The target is an aminotransferase class I/II-fold pyridoxal phosphate-dependent enzyme from Aureimonas fodinaquatilis, possibly just one domain of it. Every structure here is predicted, and every effect on binding is a computed judgment of the modelled interface, not a measurement.

Target sequence: MLENWREQNRQEINRRASAMQSCIAPVPGWKLNSIGAYFAFVRHPYSGRTSADVAQQLAEQLGLITLPGSYFGENLDDFLRLAFANVEVSPIQEACTRLKSLT

Starting minibinder: SEELKKEARSLVLELVEYAQQAGMLPILLADIVNNKEVIEKLKERFGIKLPPVEDPEYDSGNYTPEQLRKIIEHLRRLVAFWKRKAEEAQ

The 90-residue binder lays a loop across the target, with Ile27, Leu29 and Ala30 hydrogen-bonding backbone to backbone with target Ile65, and nearby links to target Gly63 and Ala83. A later loop reaches target Tyr38 and Arg81, while the binder's third helix lies against target Ala55 to Glu60 and Tyr71. This design begins as the running best, and all mutations are in the binder.

Trial 1: What does D31S/Y58F do, where loop residue Asp31 rests on target Phe39 and Tyr58 on target Tyr38 and Ala85?

Result: It ties with the running best in silico. Ser31 only grazes the target, while Phe58 keeps the tyrosine's contacts and adds target Phe39 and Asn86. The hydroxyl seems dispensable in this pairing.

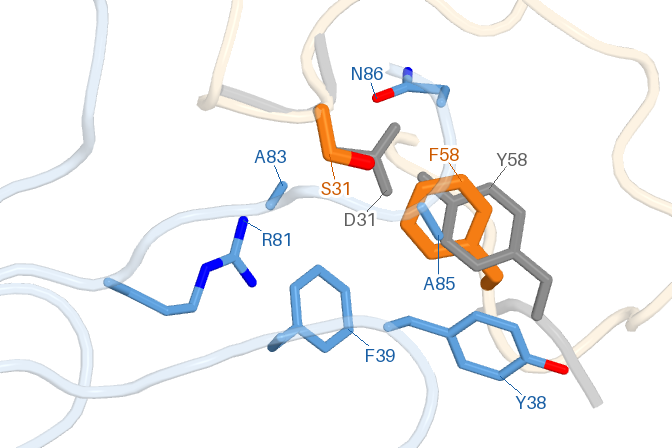
D31S/Y58F near target Tyr38, Phe39 and Arg81, with old side chains gray, new ones orange and target residues blue. Each close-up shows one of several predicted models, with close polar atoms joined by dashes; a bond that most other predictions lack is treated as absent in the text.

Trial 2: How does P26T fare, replacing a loop proline that brushes target Gly63 and Ile65?

Result: The prediction holds level. Thr26 settles against target Ile65, but neither this contact nor the proline's rigidity appears decisive.

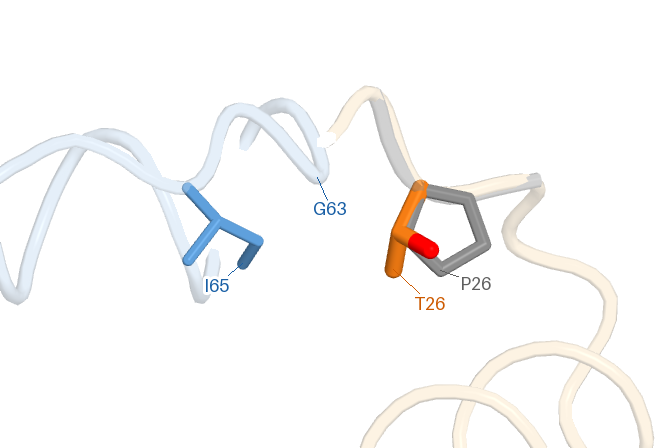
P26T beside target Gly63 and Ile65.

Trial 3: What about E54I/R77Q, where loop residue Glu54 grazes target Trp5 and Arg77, in the third helix, grazes target Gln56?

Result: The pair matches the running best in silico. Ile54 meets target Asn9 and Gln77 stays marginal. Binder Pro51 gains target Asn86 as Tyr58 loses target Ala85, perhaps an even trade.

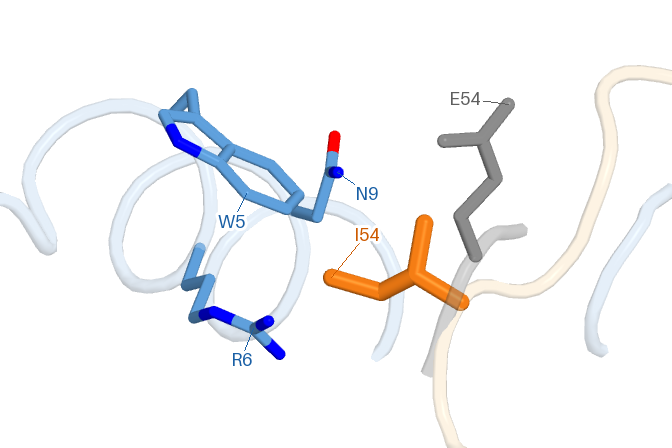
E54I near target Trp5, Arg6 and Asn9.

Trial 4: And E54I alone, replacing that same lightly touching glutamate?

Result: There is no clear computed change. Ile54 lies against target Asn9, Ile13 and Arg16, and its backbone hydrogen-bonds to Asn9. Binder Tyr58 again loses target Ala85, which may offset the gain.

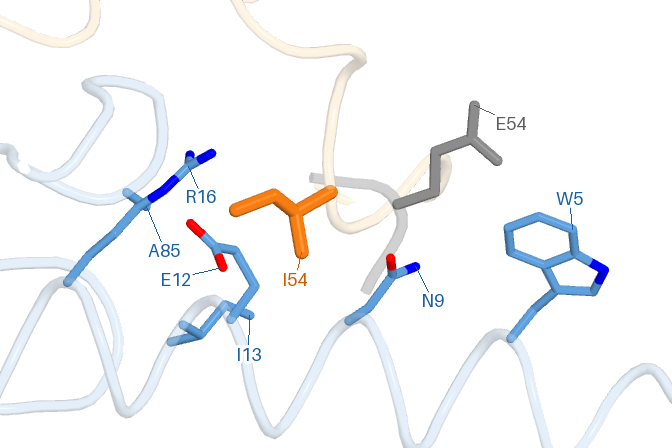
E54I with target Asn9, Ile13 and Arg16.

Trial 5: What comes of P52T/D55P, given that in this loop Pro52 skims target Asn9 and Asp55 hydrogen-bonds to target Tyr38?

Result: It draws level in silico. Thr52 hydrogen-bonds to target Glu88, Pro55 cannot keep the Tyr38 bond, and binder Tyr58 leaves target Ala85. One polar contact may substitute for another.

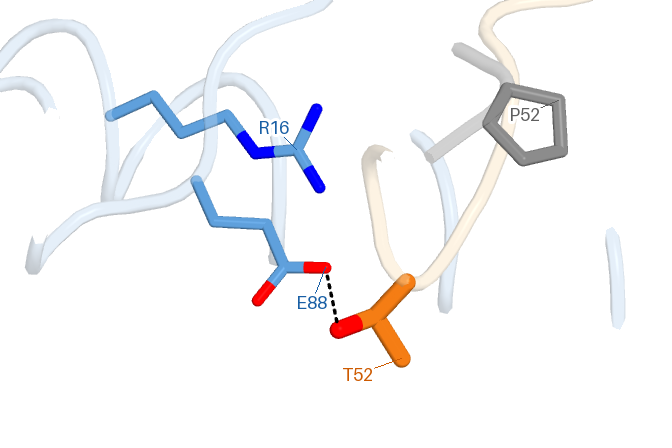
P52T near target Arg16 and Glu88, with the old binder laid onto the new pose.

Trial 6: How does E54V do in place of the glutamate near target Trp5?

Result: It too is a computed tie. Val54 contacts target Asn9 and Ile13, while binder Tyr58 loses target Ala85. Neither branched hydrophobic residue offers a net benefit here.

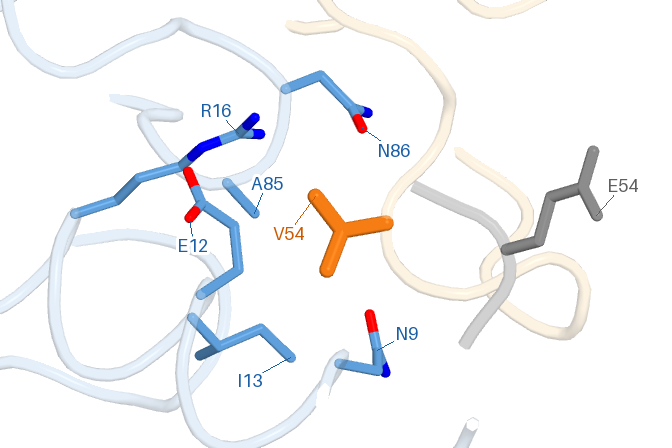
E54V near target Asn9 and Ile13, with the old binder laid onto the new pose.

Trial 7: What follows from the loop mutations L50R/Y63R? Leu50 has no steady target contact, while Tyr63 touches target Leu67 and Phe72 and hydrogen-bonds to target Arg81.

Result: The design keeps pace in silico. Arg50 brushes target Glu88, Arg63 brings a like charge near target Arg81, and binder Asp55 and Tyr58 lose contacts. New packing by binder Leu29 and His74 may compensate, but the contacts do not readily explain the tie.

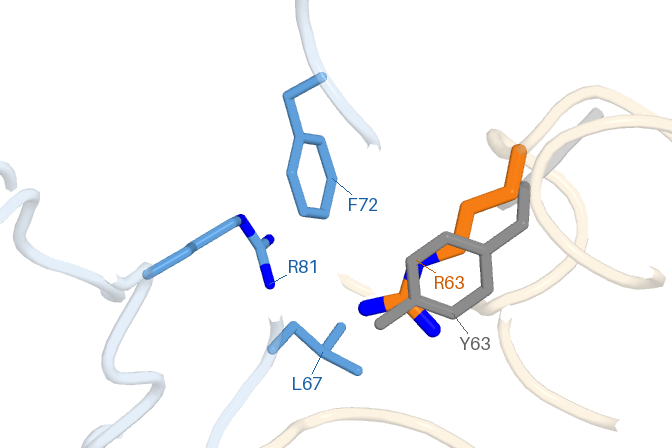
Y63R with target Leu67, Phe72 and Arg81.

Trial 8: What does K70Q/L78M do in the third helix, where Lys70 lies against target Tyr71, bonding to it through the backbone, and Leu78 covers target Ala59?

Result: Predicted binding stays about the same. Gln70 preserves the lysine's contacts, Met78 also reaches target Ile65, and binder Trp82 hydrogen-bonds to the backbone of target Ala59. Both replacements seem able to do the old jobs.

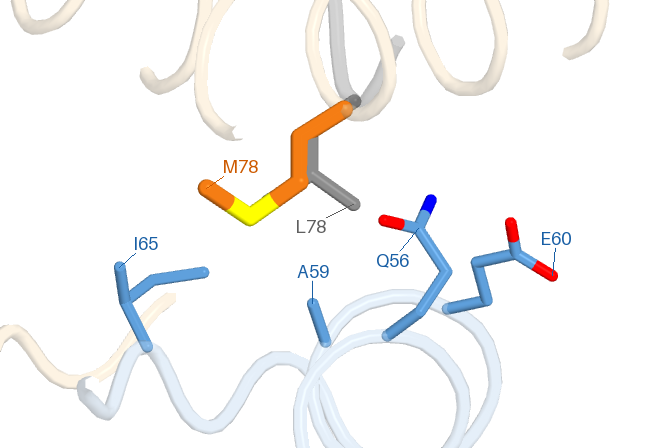
L78M with target Gln56, Ala59, Glu60 and Ile65.

Trial 9: What about K70R, at the same lysine against target Tyr71?

Result: It is on a par with the running best in silico. Arg70 keeps those contacts and adds a hydrogen bond to the backbone of target Ser70. The Tyr71 contacts, shared by lysine, glutamine and arginine, probably matter more than charge.

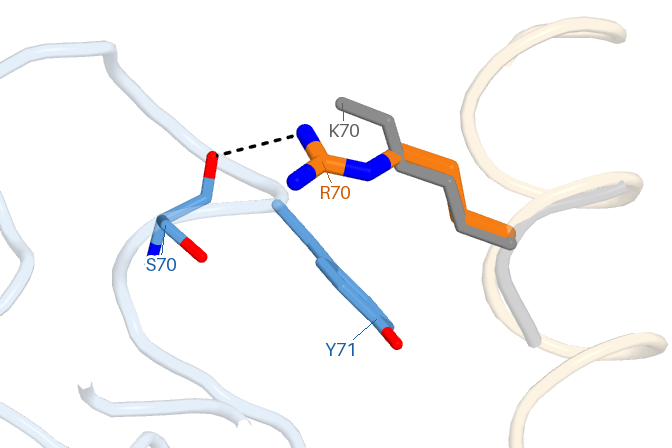
K70R beside target Ser70 and Tyr71.

Trial 10: How does L25I/D55T fare, when loop residue Leu25 bonds through its backbone to target Arg98 and Asp55 bonds to target Tyr38?

Result: The computed outcome is unchanged. Ile25 keeps the backbone bond, Thr55 makes only glancing contacts, and binder Leu29 gains target Phe84. The Tyr38 bond looks expendable in this setting.

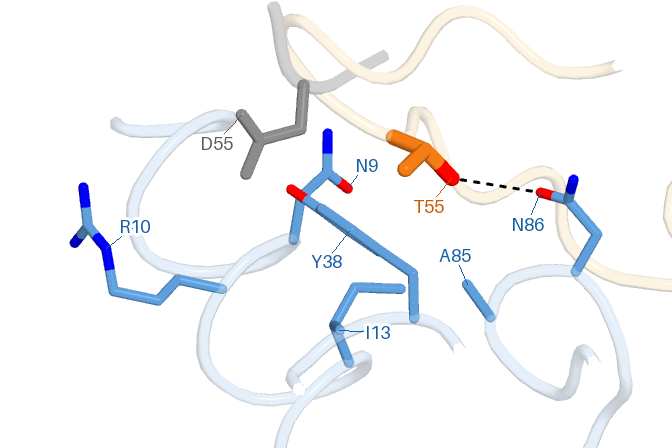
D55T near target Tyr38, Ala85 and Asn86.

Trial 11: What happens with I27W? Loop residue Ile27 pairs its backbone with target Gly63 and Ile65 and nestles among target Leu64, Pro91, Glu94, Ala95 and Arg98.

Result: It underperforms in silico. Trp27 keeps the backbone pairing and hydrogen-bonds to the backbone of target Pro91, but loses Glu94, Ala95 and Arg98. The broad ring probably fits this helix-lined site less well than isoleucine.

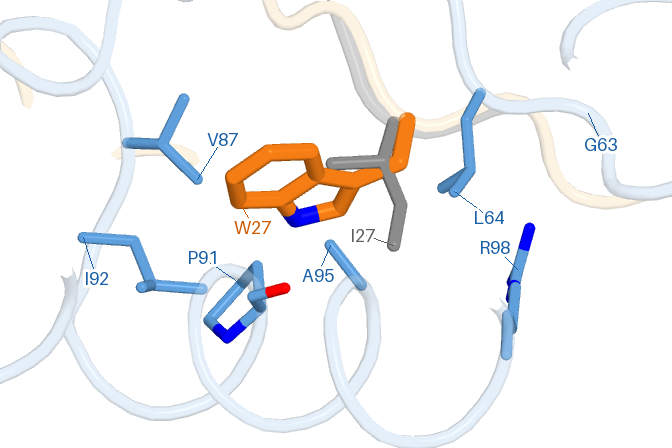
I27W among target Leu64, Pro91, Ala95 and Arg98.

Trial 12: And I71T, where the binder's Ile71, in the third helix, leans on target Leu67 and Tyr71?

Result: It outperforms in silico and becomes the running best. Thr71 scarcely reaches either residue. Binder Leu29 gains target Thr66, Ala83 and Phe84, while Ala30 loses target Ile65, backbone bond included, and Thr66. The smaller side chain may let the loop reseat, an indirect benefit.

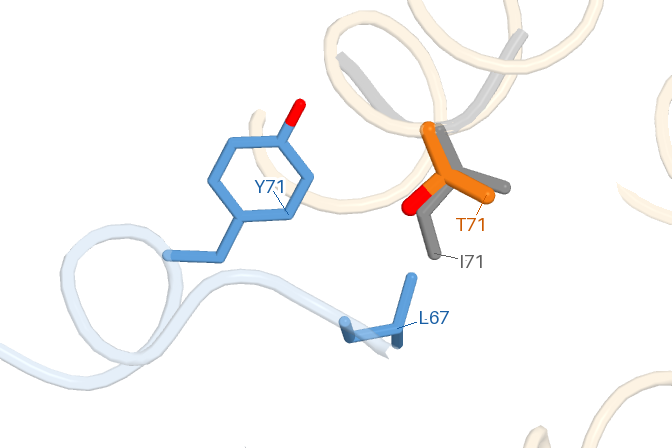
I71T beside target Leu67 and Tyr71.

Trial 13: With Thr71 in place, what does L25S/D55P do? Leu25 bonds through its backbone to target Arg98, and Asp55 both touches and hydrogen-bonds to target Tyr38.

Result: The pair underperforms the running best in silico. Ser25 keeps the backbone bond, but Pro55 has no steady contact, and binder Pro51 loses target Arg16 and Val87. D55P was tolerated in trial 5, which casts suspicion on Ser25, but the background differs and neither mutation is isolated.

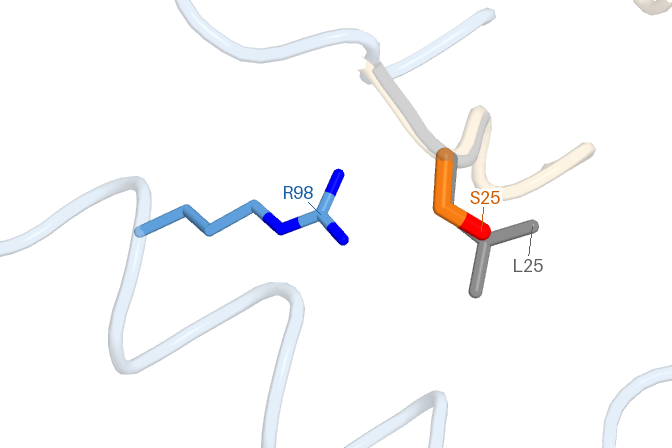
L25S near target Arg98.

Trial 14: What about A30Q/R77M, where loop residue Ala30 now grazes target Ile65, Ala83 and Asn86, and helical Arg77 hydrogen-bonds to target Gln56?

Result: In silico, it is a draw. Gln30 lies along target Ile65 to Leu67 and bonds to the Thr66 backbone, while Met77 gives up the Gln56 bond. Gain and loss may cancel.

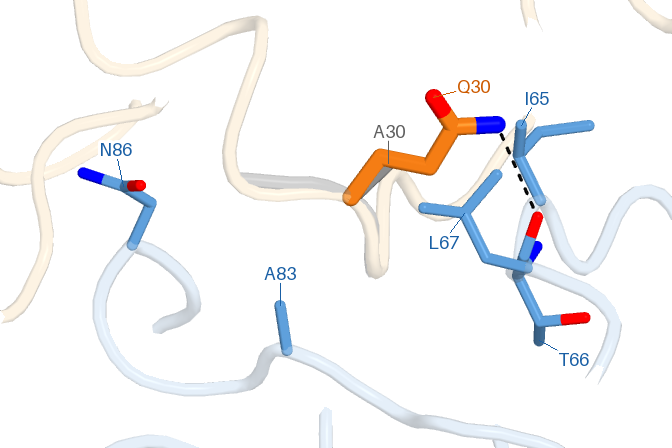
A30Q with target Ile65, Thr66 and Leu67.

Trial 15: How does L29F/F81Y fare? Loop residue Leu29 pairs its backbone with target Ile65 and Ala83 and touches target Thr66 and Leu82 to Phe84, while helical Phe81 rests on target Glu60.

Result: This design outperforms in silico, so both mutations join Thr71 in the running best. Phe29 keeps the backbone pairing and trades target Thr66 for Val87, Ile92 and Ala95, while Tyr81 stays on Glu60. Binder Asn34 and Pro51 gain hydrogen bonds to target Asn86. Better filling of a hydrophobic pocket is a plausible cause, though the credit belongs to the pair.

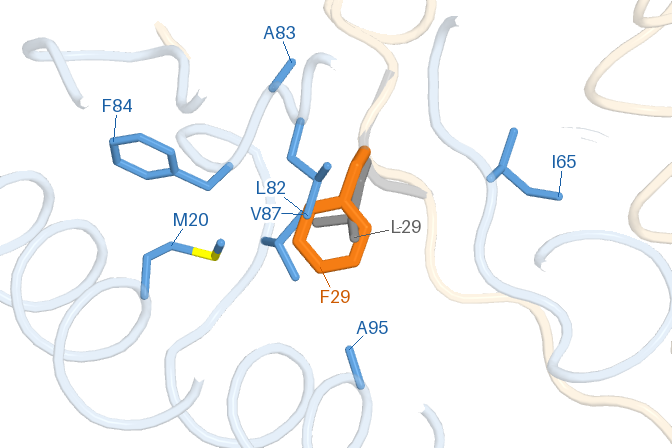
L29F among target Leu82, Phe84, Val87 and Ala95.

Trial 16: What does P51I do, where the loop proline touches target Arg16 and Asn86 to Glu88 and bonds through its backbone to Asn86?

Result: It runs even in silico. Ile51 keeps target Arg16 and Glu88 and adds backbone pairing with Asn86, but no longer sits against Val87. Freeing the backbone amide may make up for lost packing.

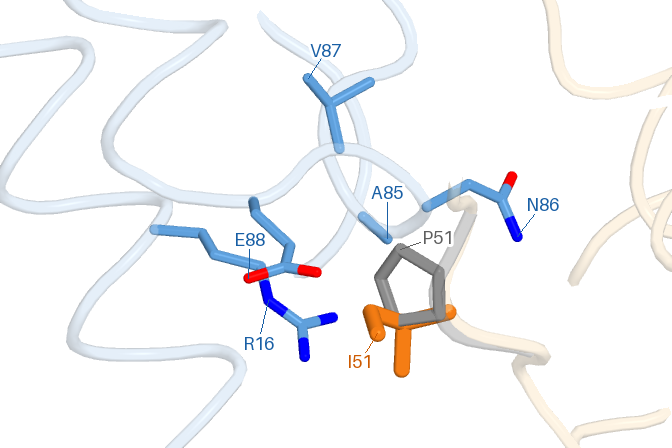
P51I with target Arg16, Asn86, Val87 and Glu88.

Trial 17: What comes of Y58N, given that loop residue Tyr58 now spans target Tyr38, Phe39, Ala85 and Asn86 and hydrogen-bonds to Asn86?

Result: The mutant underperforms in silico. Asn58 makes no lasting contact, and binder Asp31, Val33 and Asn34 lose packing too. Since phenylalanine was tolerated in trial 1, the aromatic ring is probably what this patch needs.

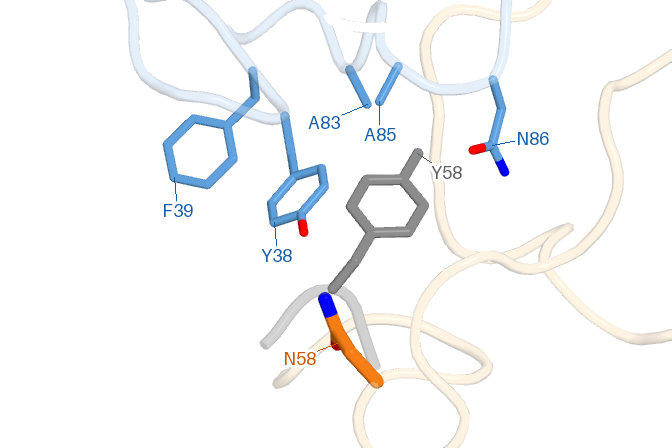
Y58N near target Tyr38, Phe39, Ala85 and Asn86.

Trial 18: And D31M, where loop residue Asp31 sits against target Phe39 and Ala83 and forms a salt bridge with target Arg81?

Result: It underperforms by a wide margin in silico. Met31 loses those contacts and meets target Asn86, which binder Val33 and Asn34 let go. Serine was tolerated in trial 1, before the salt bridge appeared, so methionine's greasy bulk may matter as well as the lost charge.

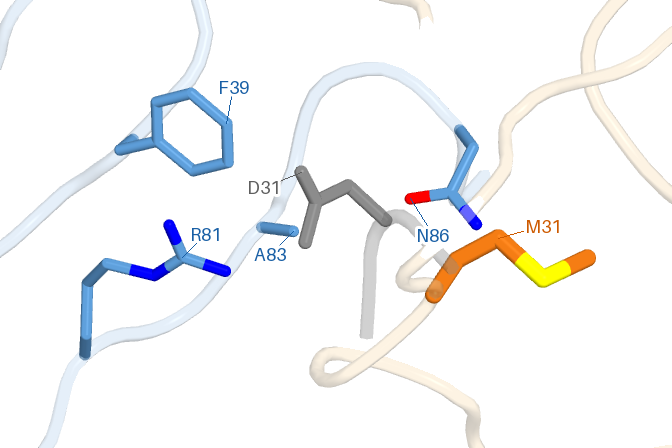
D31M near target Phe39, Arg81, Ala83 and Asn86.

The best design overall is that of trial 15, carrying L29F/I71T/F81Y. It outperforms the start in silico, and its interface is predicted with confidence.

Final sequence: SEELKKEARSLVLELVEYAQQAGMLPILFADIVNNKEVIEKLKERFGIKLPPVEDPEYDSGNYTPEQLRKTIEHLRRLVAYWKRKAEEAQ

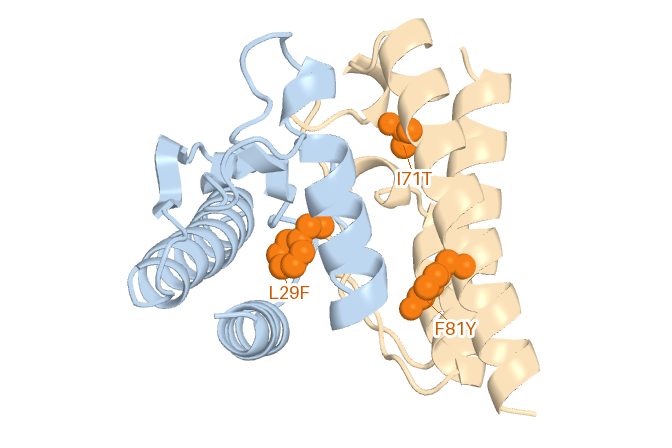
The whole final complex, with the target pale blue, the binder pale orange and side chains that differ from the start as orange spheres.

The predictions favor a binder whose loop pairs its backbone with target Gly63, Ile65 and Ala83. On that loop they favor a compact, branched hydrophobic residue at 27, phenylalanine at 29 (tested only with Tyr81), and a short polar residue at 31, with aspartate able to pair with target Arg81. Binder position 58 suits an aromatic ring over target Tyr38 and Phe39, and position 71 suits the smaller threonine over isoleucine.

The substitutions to avoid, as modelled, are tryptophan at 27, methionine at 31, asparagine at 58, and serine at 25 combined with proline at 55. Extra contacts from binder positions 26, 54 and 70 bring no clear predicted gain, so fit at the central loop appears to matter more than added contact around it.